# Nanobody edits against a DUF211 domain-containing protein

The target was a DUF211 domain-containing protein from unclassified Candidatus Bathyarchaeota.

Target sequence: MVKKGIRHIVLDVLKPHQPGLPEFAEYICELKEVNRADVSLIEMDERTDSLKVVIDGNSVNFENLKEHISKIGAVIHSVDQVIVEEYPSRQQ

Starting nanobody (VHH), numbered sequentially along the chain: QVQLQESGGGLVQAGGSLRLSCAASGQTSSIKAMGWFRQAPGKEREFVALIFLERGSTYYADSVQGRFTISRDNAETTVYLQMNSLKPEDTAVYYCAAEDDDDNYPSGVFNYWGQGTQVTVSS

Modelled complex:
């Protein structure tokens, strides 16, 4: 059976100053479908950090990602790029 | 099913400490994360602290960083919130929440919530 899913997604994220960038990147990787999170600070104001977040994973579910990010008070401002791949299921 | 039971709330003077407990019971083997949220009257529920059980990773809100510590008991699925240097602004109902990593449940959401325990900090 062939599976399709998000392999790569680029987000514009607004988050509170805490958790900091290293902790936020680790937090994103708490999702089991995420293999890599690349988080860059773009702009910082009095209350929030504006971030570019690049995520690589296997069949990333966008709603799960959105909910996960929202748990700690961060907001997805925009989805700037998405790459979907089709690949065969592992044997069963 | 999982049930969450909070305990340890109460009245404390500013500068004091409390320790909250949240015991999970039922089918707890697939619980991925547990955490604490709080809600003051007339305000939205806000994130306080979160622990991922496998790695022990912890995350805290700005407002409690450095004052609160989340931890867990490995023998039972129980998490604790040690609350030090309490301020009147910390007054709220504190809710325990848990995220299940079962394939039948959406990832990234809290599936279970406790009833809440009141924490009141007086000046």
């Amino acid at each position: 059976m062939v599976k399709k899913g998000i392999r790569h997604i680029v987000l514009d994220v607004l988050k509170p100053h805490q958790p900091g960038l290293p902790e936020f990147a680790e937090y994103i990787c708490e999702l089991k479908e995420v293999n890599r999170a690349d988080v860059s600070l773009i702009e910082m104001d009095e209350r929030t950090d504006s971030l570019k977040v690049v995520i690589d994973g296997n069949s990333v579910n966008f709603e799960n990602l959105k909910e996960h990010i929202s748990k700690i008070g961060a907001v997805i401002h925009s989805v700037d790029q998405v790459i979907v791949e089709e690949y065969p299921s592992r044997q069963q | 099913q999982v049930q969450l039971q909070e305990s340890g709330g109460g009245l404390v003077q500013a500068g004091g400490s409390l320790r909250l407990s949240c015991a999970a019971s039922g089918q707890t083997s697939s619980i991925k994360a547990m955490g604490w949220f709080r809600q003051a009257p007339g305000k939205e529920r806000e994130f306080v602290a979160l622990i991922f059980l496998e790695r022990g990773s912890t995350y805290y809100a700005d407002s409690v960083q450095g004052r609160f510590t989340i931890s867990r008991d490995n023998a039972e699925t129980t998490v604790y919130l040690q609350m030090n240097s309490l301020k009147p602004e910390d007054t709220a109902v504190y809710y325990c929440a848990a995220e299940d990593d079962d394939d039948n449940y959406p990832s990234g959401v809290f599936n279970y919530w406790g009833q809440g325990t009141q924490v009141t900090v007086s000046s």

All structures and binding effects described here were predicted by a model, and none was measured in an experiment.

## Step 1: Arg55Gly and Ser107Gly

Arg55Gly and Ser107Gly were applied together to the starting design, the initial reference. Binder Arg55, in CDR2, had formed a salt bridge with target Glu30, and binder Ser107, in CDR3, had rested against target Asn64.

By the model, the variant was far less likely to bind, and the reference was unchanged. No reliable pose emerged. Glycine removed both side chains and may have loosened both loops, but the effects of the edits could not be separated.

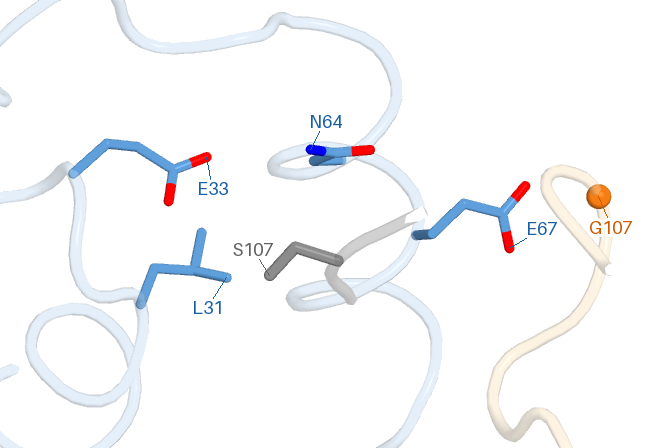
Ser107Gly on the reference pose near target Leu31, Glu33, Asn64 and Glu67, with the old side chain gray, the new one orange and target residues blue. Dashes in these pictures mark polar contacts in a single prediction; some don't hold up in repeat predictions, and the text doesn't count them.

## Step 2: Tyr59Asp

Tyr59Asp changed a CDR2 residue that had lain against Glu23, Tyr27 and Glu30 on a target helix, hydrogen bonding to Glu30 and the backbone of Tyr27.

The predicted likelihood of binding fell sharply, and the edit was dropped. The model could not place the variant with confidence. Aspartate probably both sacrificed the ring's broad contact and brought a negative charge to an acidic surface.

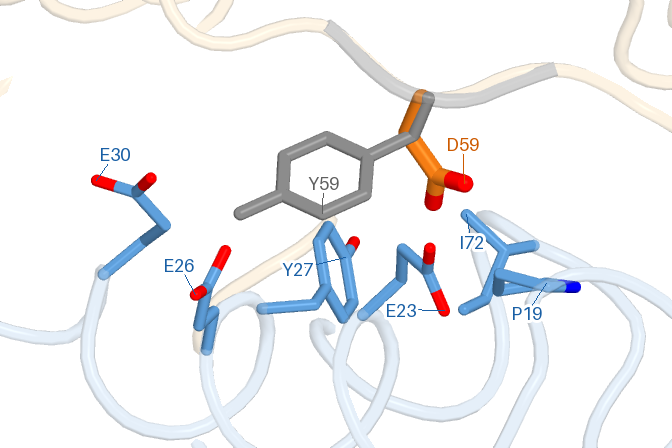
Tyr59Asp on the reference pose, with target Glu23, Glu26, Tyr27 and Glu30.

## Step 3: Tyr59Glu

Tyr59Glu replaced the same binder tyrosine, with its packing and hydrogen bonds along the target helix, by a longer acidic residue.

This variant was also much less likely to bind in the model, so Tyr59 stayed. Its pose was again uncertain. Extra reach apparently made up for neither the missing ring nor the likely repulsion from the target's glutamates.

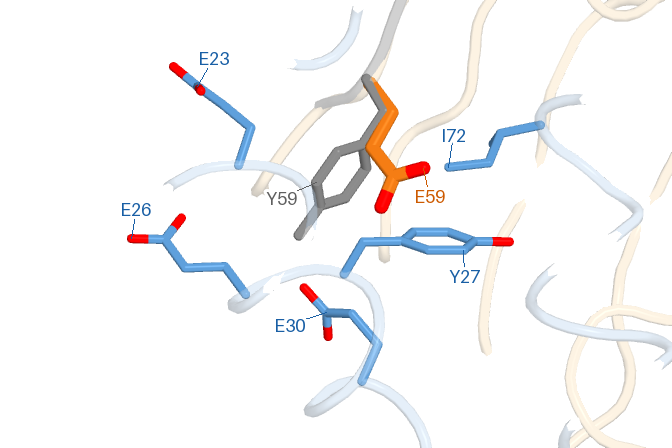
Tyr59Glu on the reference pose, with target Glu23, Glu26, Tyr27 and Glu30.

## Step 4: Arg55Tyr

Arg55Tyr put a neutral aromatic residue in place of the CDR2 arginine that had paired with target Glu30.

The model rated binding far less likely, and the starting design remained the reference. No dependable pose was found. A flexible, positively charged side chain probably suited the surroundings of target Glu26 and Glu30 better than a rigid, uncharged ring.

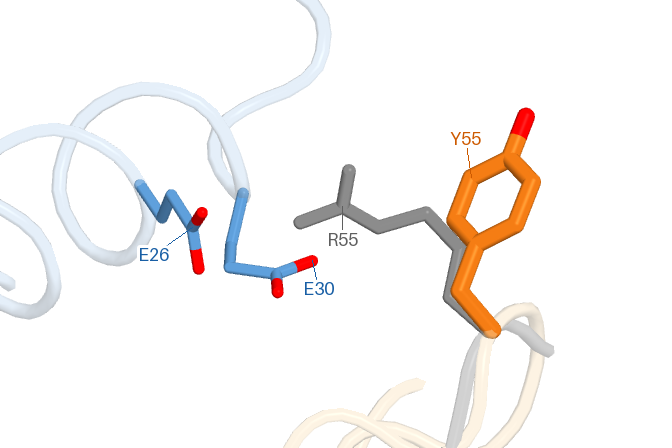
Arg55Tyr on the reference pose, with target Glu26 and Glu30.

## Step 5: Phe52Tyr and Ser107His

Phe52Tyr added a hydroxyl to a CDR2 ring that had pressed against target Tyr27 and Glu30. Ser107His enlarged the CDR3 residue that had touched target Asn64.

Together, the edits made the design more likely to bind, by the model, and it became the reference. Binder Tyr52 kept the ring's contacts, while His107 lay against Lys32 in a target loop. Binder framework residue Phe47 also gained contact with target Lys71. Preserving the aromatic packing while extending CDR3 toward that loop may have helped, although neither edit could be credited alone.

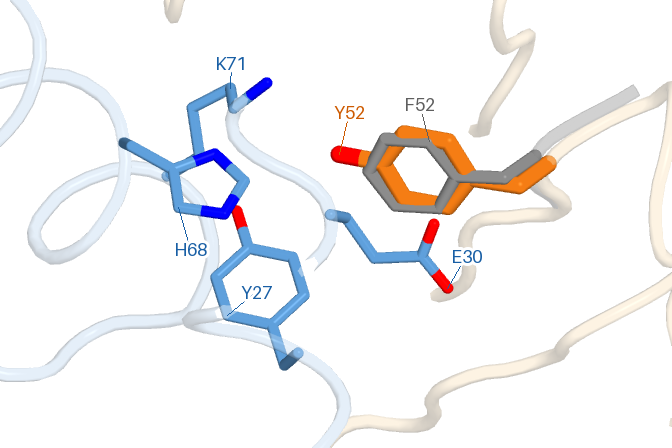
Phe52Tyr with target Tyr27, Glu30, His68 and Lys71.

## Step 6: Asn111His

Asn111His altered a CDR3 residue that had made no consistent contact with the target.

Binding became more likely in the prediction, and the edit was carried forward. His111 had no lasting target contact either, but binder His107 gained a hydrogen bond to target Glu33. The benefit may have been indirect, through the conformation of CDR3, since contacts at the edited position did not explain it.

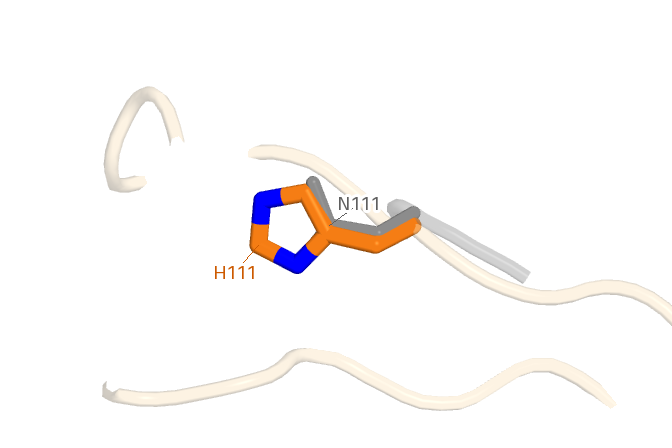
Asn111His, with no target residue close enough to be drawn.

## Step 7: Tyr52Phe and Ser57Lys

Tyr52Phe removed the hydroxyl from the binder ring lying on target Tyr27 and Glu30. Ser57Lys replaced a small CDR2 residue that had hydrogen bonded to target Glu30.

The pair left the design far less likely to bind, according to the model, and neither edit was kept. Phe52 retained the packing, and Lys57 formed a salt bridge with target Glu26. However, binder Arg55 lost its salt bridge to target Glu30, binder Tyr59 lost its hydrogen bond to the same residue, and binder Gln65 lost contact with target Gln18. The long lysine may have disturbed the arrangement around Glu30, though it was not tested alone. A new salt bridge was thus no guarantee of a better interface.

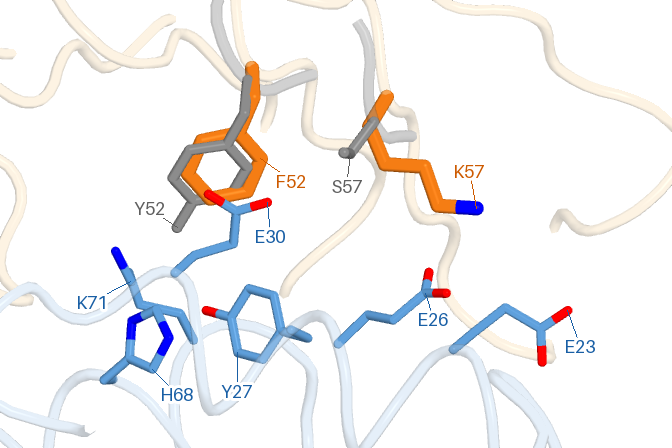
Tyr52Phe and Ser57Lys with target Glu23, Glu26, Tyr27, Glu30 and Lys71.

## Step 8: Tyr52Ser

Tyr52Ser kept a hydroxyl in CDR2 but removed the ring that had covered target Tyr27 and Glu30.

The modelled chance of binding dropped steeply, and the reference retained Tyr52. The variant had no well-defined pose. Serine was presumably too short to fill the space against the helix, suggesting that a hydroxyl was of little use without the ring.

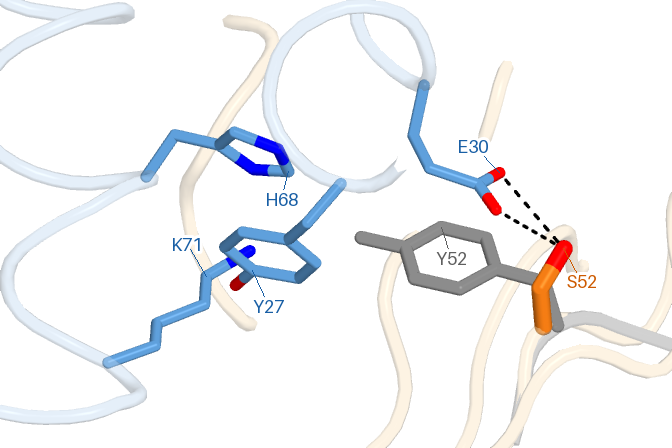
Tyr52Ser with target Tyr27, Glu30, His68 and Lys71.

## Step 9: Phe110Leu

Phe110Leu substituted a smaller, aliphatic side chain for the CDR3 ring that had leaned on Lys71, in another target helix.

The model judged this design more likely to bind, making it the new reference. Leu110 still contacted target Lys71, which now also formed hydrogen bonds with binder Tyr52 and the backbone of binder Gly108. In exchange, the hydrogen bond from binder His107 to target Glu33 disappeared, as did a backbone hydrogen bond between binder Gly108 and target His68. Leucine plausibly preserved nonpolar contact with the lysine's hydrocarbon stem while leaving room for polar partners at its tip.

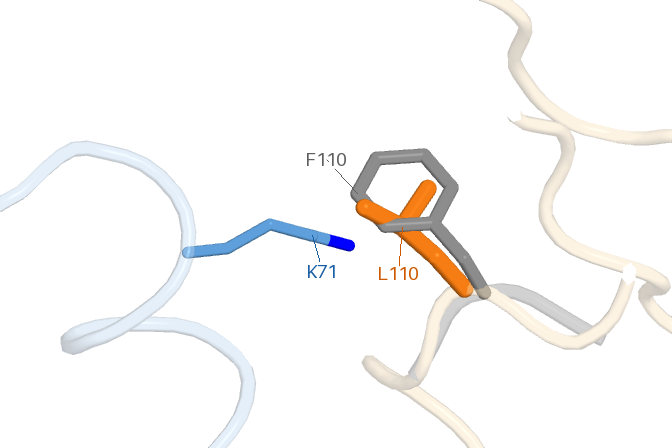
Phe110Leu with target Lys71.

## Step 10: Leu110Gln

Leu110Gln introduced a polar residue of similar size where the CDR3 leucine had contacted target Lys71.

The variant was less likely to bind, by the model, and Leu110 was retained. Gln110 held no stable contact with the target. The hydrogen bonds from binder Tyr52 and Gly108 to target Lys71 were lost, along with the contact between binder Val109 and target Glu67. Binder Phe37 and Glu99 now packed against target Lys71, and binder His111 hydrogen bonded to target Glu67, but these gains did not compensate. A hydrophobic residue at position 110 seemed to help seat CDR3 against this helix.

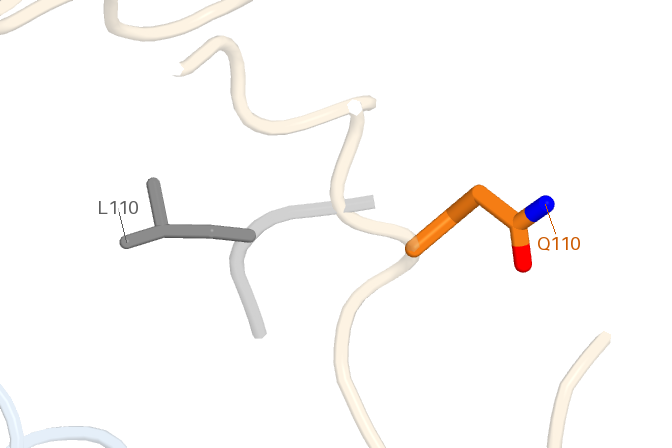
Leu110Gln with the earlier binder laid onto the new pose and no target residue close enough to be drawn.

## Step 11: Tyr59Asn and Asp101Leu

Tyr59Asn shortened the CDR2 residue that had spanned target Glu23, Tyr27 and Glu30 and hydrogen bonded to Glu30. Asp101Leu replaced a CDR3 residue that had held target Lys32 through a salt bridge and a backbone hydrogen bond.

Predicted binding was much less likely with these edits, and both were discarded. The model did not settle on a pose. Loss of the ring, as in the earlier edits of Tyr59, could have been responsible, as could loss of the charge facing target Lys32. The pairing left open whether a neutral replacement for Tyr59 was tolerable by itself.

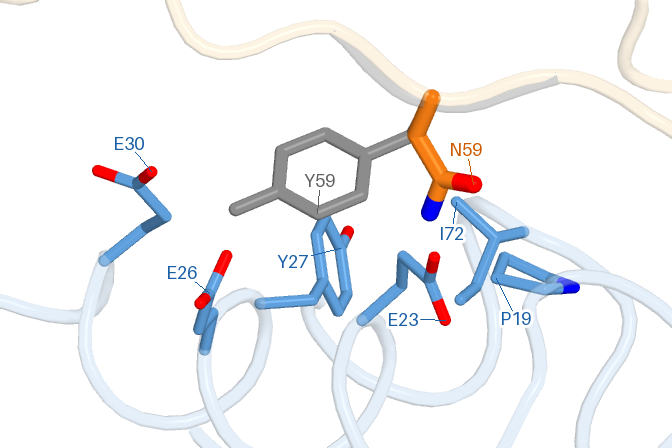
Tyr59Asn on the reference pose, with target Glu23, Glu26, Tyr27 and Glu30.

## Step 12: Ser57Asp

Ser57Asp placed a carboxylate at the CDR2 position whose serine had hydrogen bonded to target Glu30.

By the model, the design became far less likely to bind, so the reference stood. No trustworthy pose was obtained. Serine could donate a hydrogen bond to the glutamate, whereas a charged aspartate side chain could not and probably repelled it.

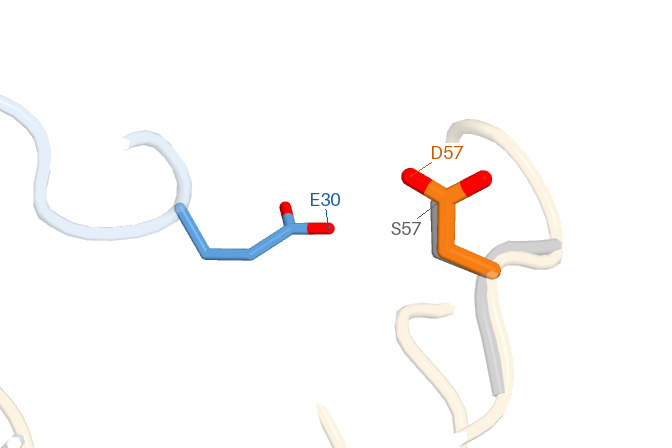
Ser57Asp on the reference pose, with target Glu30.

## Step 13: Arg55Phe

Arg55Phe exchanged the binder arginine that had formed a salt bridge with target Glu30 for a nonpolar ring.

The computed likelihood of binding was far lower, and the edit was not adopted. Phe55 made no persistent contact with the target. As with tyrosine, an uncharged aromatic side chain appeared poorly matched to this acidic part of the helix.

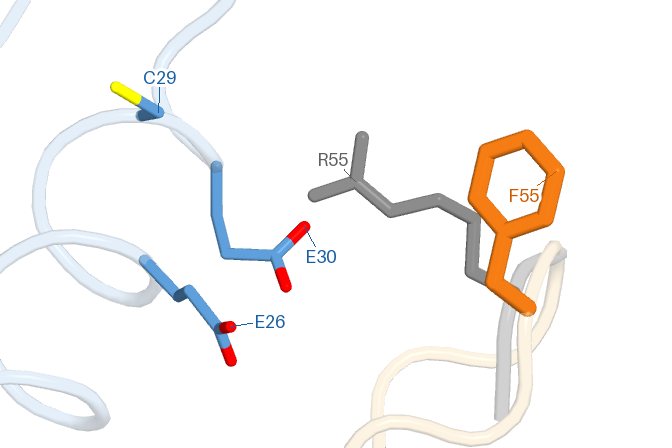
Arg55Phe with target Glu26, Cys29 and Glu30.

## Step 14: Arg55Lys

Arg55Lys kept the positive charge of the CDR2 residue paired with target Glu30 but replaced its guanidinium with an amine.

The variant was about as likely to bind as the reference, by the model, and Arg55 stayed. Lys55 formed no regular target contact, so the salt bridge itself appeared dispensable. Set beside the aromatic edits, this suggested that a flexible positive side chain near the acidic surface mattered more than a particular pairing.

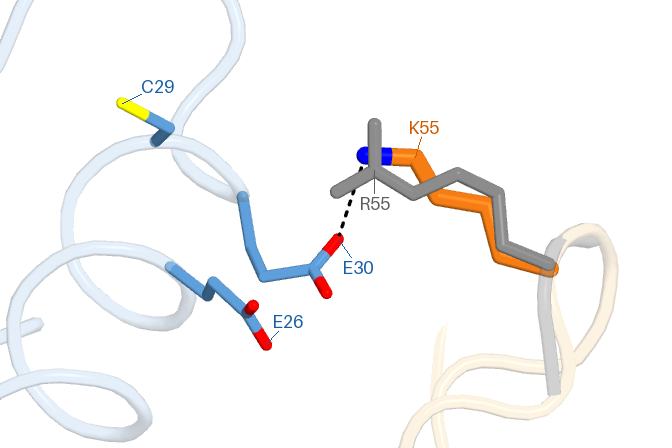
Arg55Lys with target Glu26, Cys29 and Glu30.

## Step 15: Leu50Ile

Leu50Ile shifted the branch point of a CDR2 side chain that had rested on target Tyr27.

The model found binding neither appreciably more nor less likely, and the reference kept Leu50. Ile50 no longer packed against target Tyr27 and only grazed target Lys71, while binder framework residue Phe37 gained contact with that lysine. A hydrophobic residue of the same size was apparently accommodated by modest repacking.

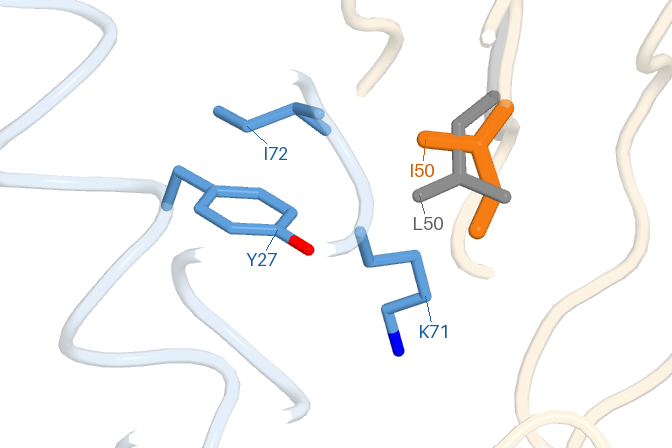
Leu50Ile with target Tyr27, Lys71 and Ile72.

## Step 16: Tyr52Leu and Leu110Trp

Tyr52Leu replaced the CDR2 ring that had lain on target Tyr27 and Glu30 and hydrogen bonded to target Lys71. Leu110Trp enlarged the CDR3 residue touching the same lysine.

The resulting design was far less likely to bind in the model, and the reference did not change. Its placement on the target was uncertain. Leucine lacked both the ring and the hydroxyl, and tryptophan may have crowded target Lys71, but either edit could have accounted for the decline.

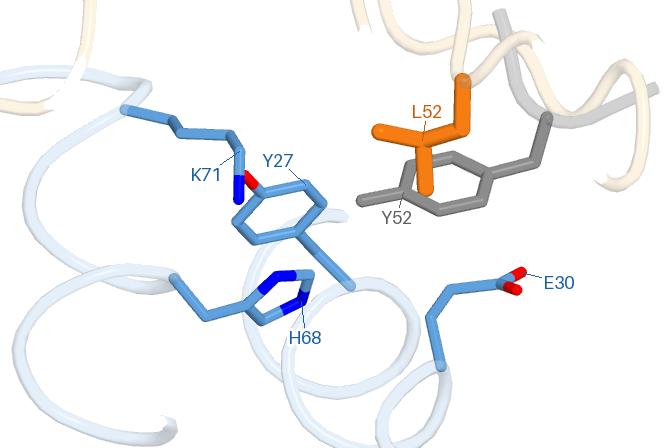
Tyr52Leu with target Tyr27, Glu30, His68 and Lys71.

## Final design

The best design was the reference established in step 9, carrying Phe52Tyr, Ser107His, Phe110Leu and Asn111His. By the model, it was far more likely to bind than the starting nanobody, and its interface was predicted with confidence.

Final sequence: QVQLQESGGGLVQAGGSLRLSCAASGQTSSIKAMGWFRQAPGKEREFVALIYLERGSTYYADSVQGRFTISRDNAETTVYLQMNSLKPEDTAVYYCAAEDDDDNYPHGVLHYWGQGTQVTVSS

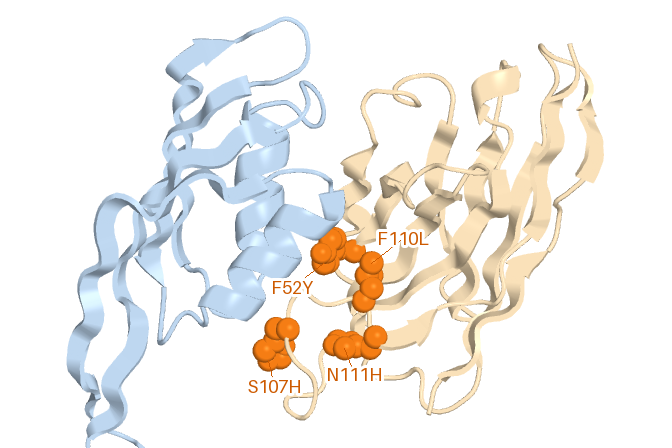
The whole final complex, with the target pale blue, the binder pale orange and side chains that differ from the start as orange spheres.

## What the predictions favored

Against the target helix bearing Glu23, Tyr27 and Glu30, the predictions favored aromatic residues at binder positions 52 and 59, with tyrosine supplying both packing and hydrogen bonds. They also favored a small hydrogen bond donor at 57 and a positive residue, arginine or lysine, at 55. Position 50 accepted leucine or isoleucine.

At target Lys71, the preferred arrangement was a medium-sized hydrophobic residue at binder position 110, with binder Tyr52, Glu99 and the Gly108 backbone as polar partners. Target Lys32 was met by binder Asp101, Asp103 and His107, although their individual contributions were not isolated. Histidine at binder position 111 was favored despite making no steady contact.

The predictions argued against acidic residues at binder positions 57 and 59, aromatic residues at 55, a small side chain at 52 and polar glutamine at 110. Overall, they favored keeping the CDR2 contacts around target Tyr27 and Glu30 intact while refining how CDR3 met target Lys32 and Lys71.